# Reading an antibody interface with a PilZ domain-containing protein

The starting design is an antibody Fv that sits against a helical stretch of a bacterial PilZ domain-containing protein and its neighboring loops. All structures and binding effects here are computed, not measured.

Target: MGEMTQSLEISGVLVNENADSIPCKLVHVSEKGYLEIYTLDPVALGSRFQLVIQTPKIRTGLKVTSVRELGDSYHVEALPEESAMSIKAKIVEQKVRGFLK

Starting design: VH: DVQLQESGPSLVKPSQTLSLTCSVTGDSITLDLWSWIRKFPGNRLEYMGYVDDDGEKNYNPSLKSRISITRDTSKNQYYLDLNSVTTEDTATYYCANAINLYWGQGTLVTVSA VL: DIVLTQSPATLSVTPGNSVSLSCRASQSVSDNLHWYQQKSHESPRLLIKYEDELQSGIPSRFRGRGRGTRFRLSINSVETEDFGMYFCQQYYYDPFTFGGGTKLEIK

Numbering is sequential along each chain. Heavy Y47, Y50 and N58 and light D94 and F96 surround target M85. Acidic heavy D52, D53 and D54 form salt bridges with target K88, while light N32 and Y91 hydrogen-bond to target S86. Each round is compared with the parent sequence, the best design so far, which changes only where stated.

## Round 1: heavy I99V

Q: What does shortening this CDR-H3 side chain do?

A: Predicted binding is about the same. Valine, though smaller, still rests against target E93 as isoleucine does.

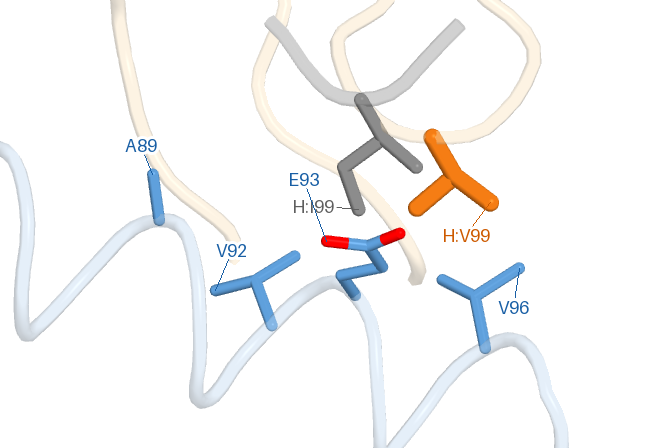
Heavy I99V near target A89, V92, E93 and V96, with the old side chain gray, the new orange and the target's residues blue. These views use one predicted model apiece and draw its polar contacts as dashes; the text follows the consensus of the predictions, so the two can differ.

## Round 2: heavy D54E + light Y93W

Q: How do larger residues fare in CDR-H2 and CDR-L3?

A: They leave predicted binding essentially unchanged. Glutamate preserves the salt bridge to target K88, and tryptophan, like tyrosine, only grazes target E81.

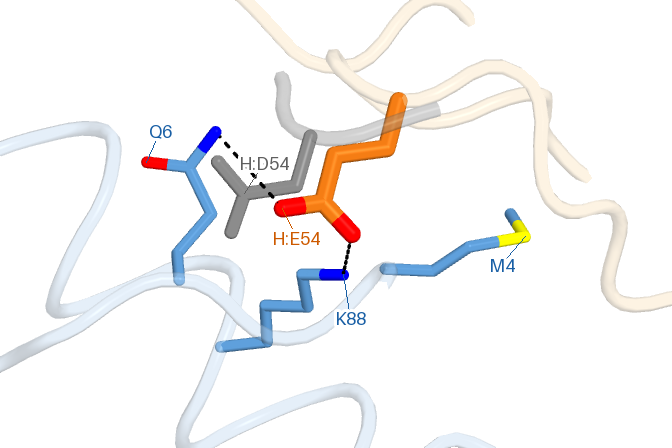
Heavy D54E with target M4, Q6 and K88.

## Round 3: light F96L

Q: What happens when leucine replaces this CDR-L3 ring?

A: The modelled complex is about as stable. Leucine keeps the hydrophobic contact with target M85 but loses target S86. Heavy D53 and D54 also release target K88, without evident cost.

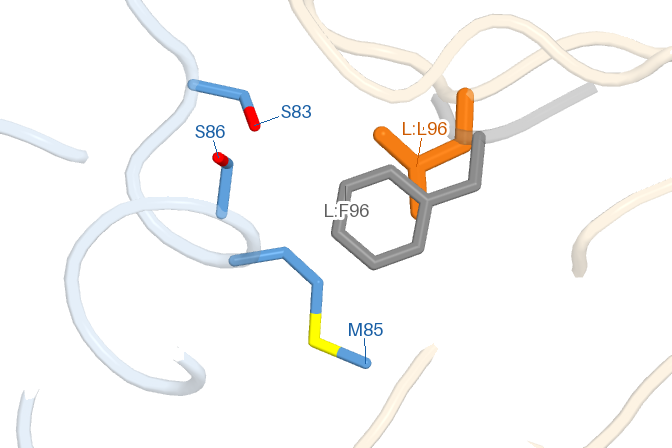
Light F96L with target S83, M85 and S86.

## Round 4: heavy D32E

Q: What comes of lengthening this CDR-H1 acid?

A: Little change in binding is predicted. Aspartate brushes target V92, whereas glutamate reaches target V96, a nonpolar neighbor that cannot pair with its charge.

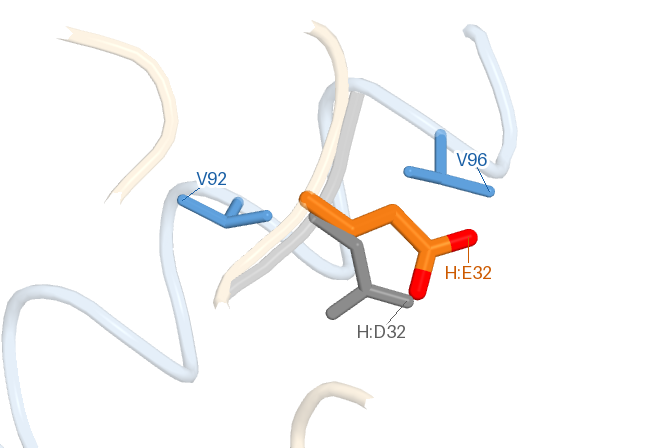
Heavy D32E with target V92 and V96.

## Round 5: light Y93S + D94S

Q: What is the effect of serines in CDR-L3?

A: The pair is predicted to diminish binding. Light S93 remains marginal, while light S94 loses aspartate's hydrogen bond to target S83 and its contact with target M85. That loss may matter, but neither mutation is tested alone.

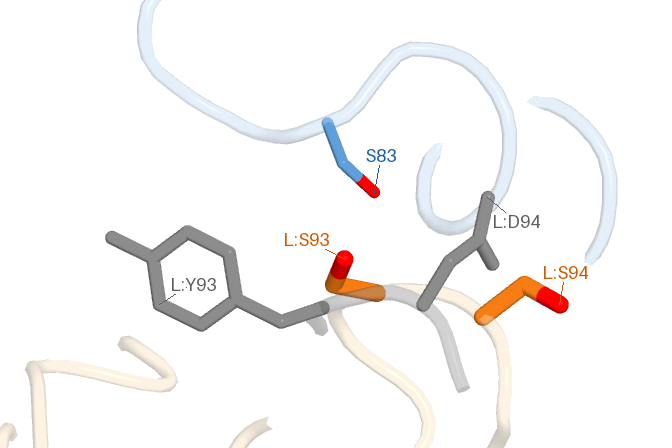
Light Y93S + D94S near target S83, with the old binder overlaid on the new pose.

## Round 6: light N32Y + D94V

Q: How do tyrosine in CDR-L1 and valine in CDR-L3 fare?

A: They are predicted to destabilize the complex severely. The original residues hydrogen-bond to target S86 and S83, respectively. The mutant cannot be placed reliably, so its contacts offer no explanation.

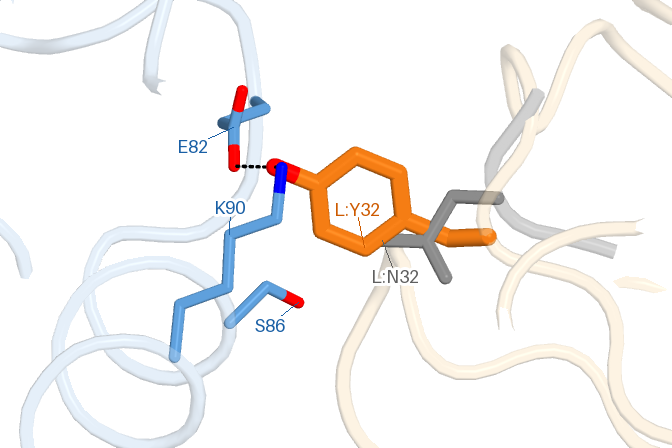
Light N32Y with target E82, S86 and K90.

## Round 7: heavy E56S + I99Y

Q: What follows from serine in CDR-H2 and tyrosine in CDR-H3?

A: Predicted binding holds level. Serine removes a like-charge encounter with target E31. Tyrosine adds contact with target A89 and K90 and hydrogen-bonds to the latter's backbone, yet these apparent gains bring no net benefit.

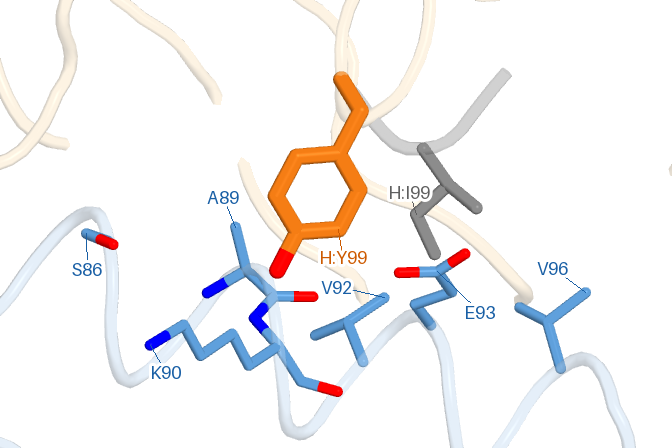
Heavy I99Y with target A89, K90, E93 and nearby residues.

## Round 8: heavy D52G + light D31E

Q: What happens when CDR-H2 loses an acid and CDR-L1 lengthens one?

A: This combination is predicted to boost binding and becomes the parent sequence. Light E31 forms a salt bridge with target K57, which aspartate does not reach. Glycine gives up target K88, but heavy E56 takes over that pairing and no longer crowds target E31. Either mutation could be responsible.

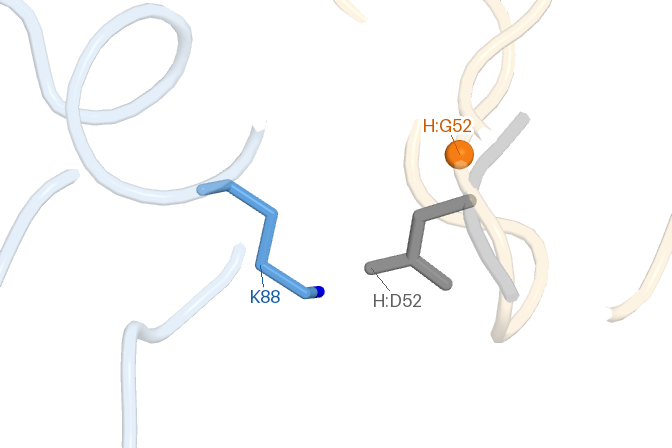
Heavy D52G with target K88.

## Round 9: heavy D32A + light D94Y

Q: What does replacing these CDR-H1 and CDR-L3 acids do?

A: It is predicted to diminish binding sharply. Alanine only skims target V92 and V96, and tyrosine loses the hydrogen bond to target S83. Suspicion again falls on light position 94, though the effects cannot be separated.

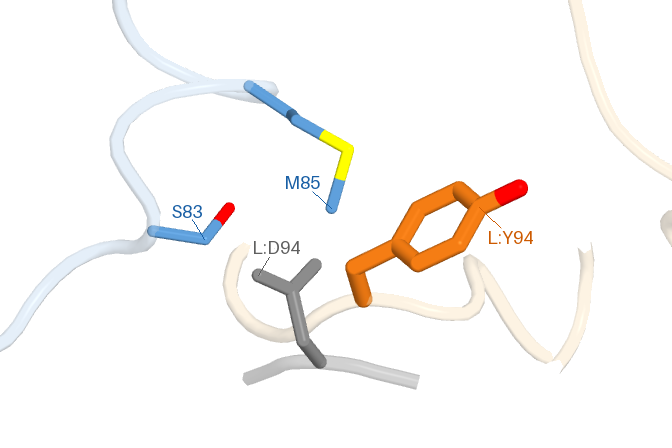
Light D94Y with target S83 and M85.

## Round 10: heavy L33N + light Y50F

Q: How do a more polar CDR-H1 and a less polar CDR-L2 fare?

A: Together they are predicted to destabilize the complex. Phenylalanine retains tyrosine's contact with target K90, but asparagine largely surrenders leucine's fit against target K88, A89 and V92. Lost hydrophobic packing is the likelier cause.

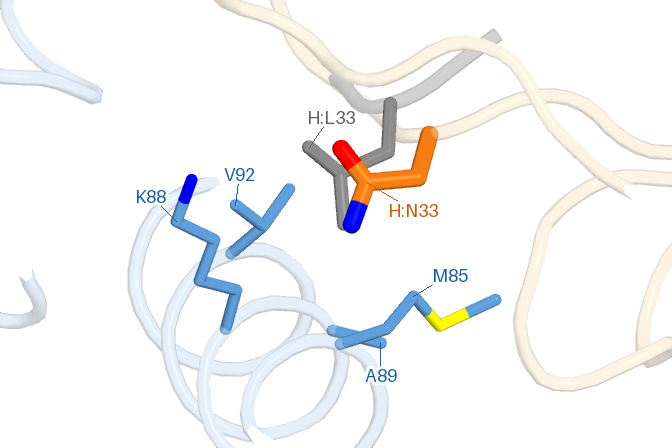
Heavy L33N with target M85, K88, A89 and V92.

## Round 11: heavy E56V

Q: What does valine do in place of this CDR-H2 acid?

A: Valine is predicted to stabilize the complex and is carried forward. It trades the salt bridge with target K88 for contact with target E31. A nonpolar group may suit this spot beside an acid, since polar serine brings no gain in round 7, albeit in another background.

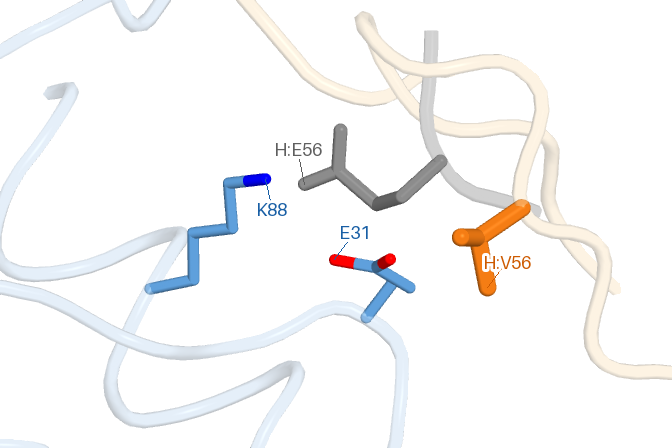
Heavy E56V with target E31 and K88.

## Round 12: light E51A + D94E

Q: What comes of removing a CDR-L2 acid and extending one in CDR-L3?

A: The pair is predicted to boost binding, and both mutations join the parent sequence. Light E94 keeps the hydrogen bond to target S83 and adds close contact with it. Light position 51 has no lasting target contact either way, but could act indirectly. Elsewhere, heavy I99 gains target K90, and heavy Y102 hydrogen-bonds to target E93 as light K49 lets go.

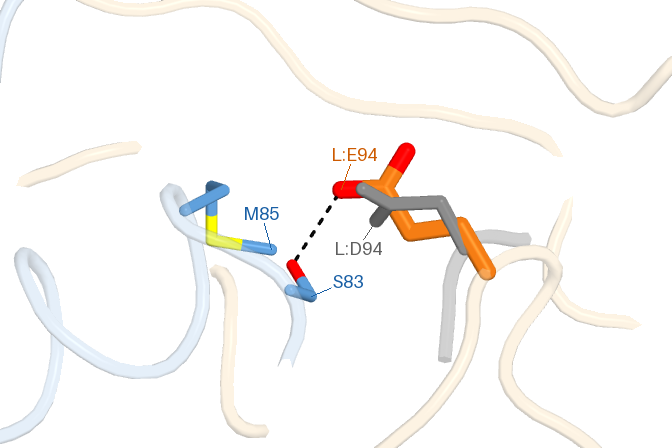
Light D94E with target S83 and M85.

## Round 13: heavy A98L

Q: What does extra bulk at this CDR-H3 position do?

A: It is predicted to destabilize the complex greatly. Neither residue engages the target, but the antibody sits differently, and heavy D27 and D32 lose the salt bridges they now make with target R97. Leucine probably disturbs the loop's packing.

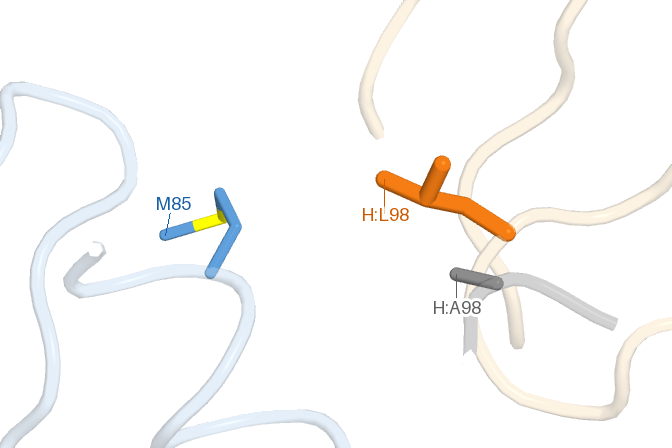
Heavy A98L with target M85.

## Round 14: heavy L31S + light Y92L

Q: How do smaller side chains fare in CDR-H1 and CDR-L3?

A: These are predicted to diminish binding drastically. Heavy L31 is peripheral, whereas light Y92 hydrogen-bonds to target T60 and lies against target E81 and E82. Losing its ring and hydroxyl is the likelier problem, but no dependable pose emerges to check this.

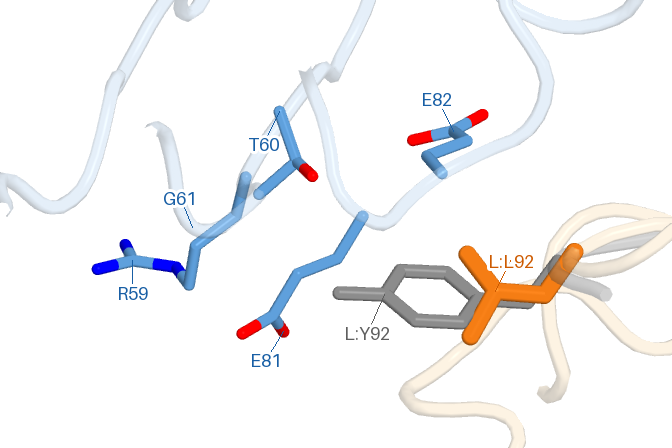
Light Y92L with target T60, E81, E82 and nearby residues.

## Round 15: heavy L101M

Q: What happens when methionine replaces this CDR-H3 leucine?

A: The swap is predicted to diminish binding steeply. Methionine loses leucine's contact with target E93, heavy Y102 loses its hydrogen bond there, and heavy I99 leaves target A89 and K90. Leucine's branched shape may brace the loop.

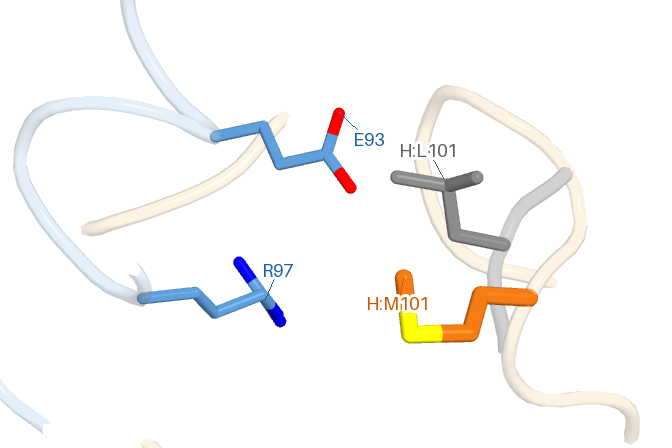
Heavy L101M with target E93 and R97.

## Round 16: heavy A98L + I99V

Q: What results from enlarging one CDR-H3 residue and trimming the next?

A: Doing so is predicted to destabilize the complex markedly. Leucine still makes no lasting contact, and valine exchanges target K90 for V92 and E93. As in round 13, the antibody moves and its salt bridges to target R97 break.

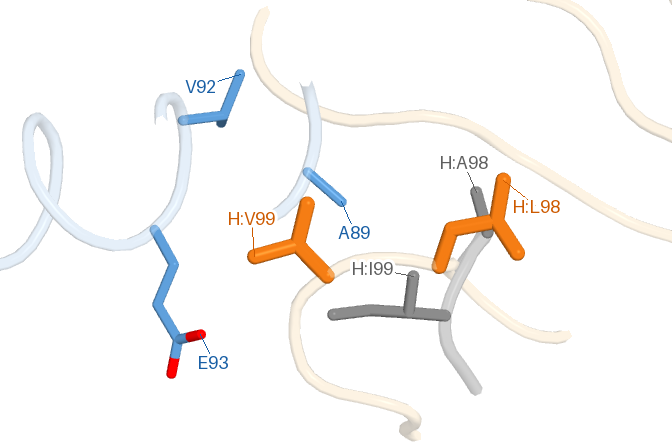
Heavy A98L + I99V near target A89, V92 and E93, with the old binder overlaid on the new pose.

## Round 17: heavy I99V

Q: What does the mutation from round 1 do in the current parent sequence?

A: Here it is predicted to diminish binding greatly. Valine touches target E93 instead of A89 and K90, and heavy Y102 loses target E93 and R97. Isoleucine seems to support an arrangement absent in round 1, so a mutation's effect depends on its background.

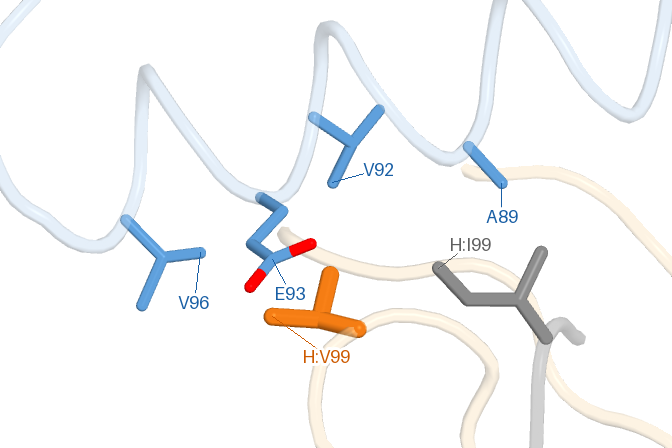
Heavy I99V near target A89, V92, E93 and V96, with the old binder overlaid on the new pose.

## The resulting design

The best design comes from round 12 and carries heavy D52G + E56V and light D31E + E51A + D94E. It is predicted to bind far better than the start, with a confidently modelled interface.

Final design: VH: DVQLQESGPSLVKPSQTLSLTCSVTGDSITLDLWSWIRKFPGNRLEYMGYVGDDGVKNYNPSLKSRISITRDTSKNQYYLDLNSVTTEDTATYYCANAINLYWGQGTLVTVSA VL: DIVLTQSPATLSVTPGNSVSLSCRASQSVSENLHWYQQKSHESPRLLIKYADELQSGIPSRFRGRGRGTRFRLSINSVETEDFGMYFCQQYYYEPFTFGGGTKLEIK

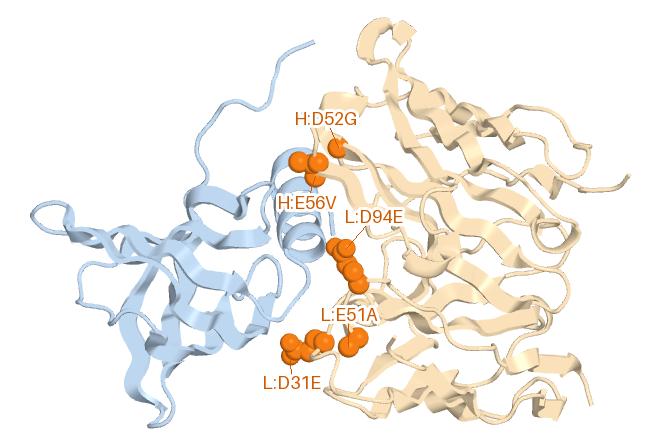
The final complex, with the target pale blue, the binder pale orange and side chains that differ from the start as orange spheres.

## What this target wants

Along the target helix, the predictions favor hydrophobic shape: heavy L33 against target M85 and K88, heavy I99 against target A89 and K90, and heavy L101 beside target E93, where heavy Y102 adds a hydrogen bond. Heavy position 98 does best kept small, and heavy position 56 prefers valine to glutamate.

Around the edges, the favored model places acids at heavy D27 and D32 for target R97, and at light E31, D52 and E53 for target K57 and R59. Hydrogen bonds run from light N32 to target S86, light Y92 to target T60, and light E94 to target S83. Evidence for these light-chain positions comes from paired mutations or modelled contacts alone.

The predictions argue against removing the acid at light 94, making heavy 33 polar, or reshaping the settled CDR-H3. Salt bridges alone are a poor guide: the final design does without those to target K88, and light K49 regains its pairing with target E93 in several much poorer variants.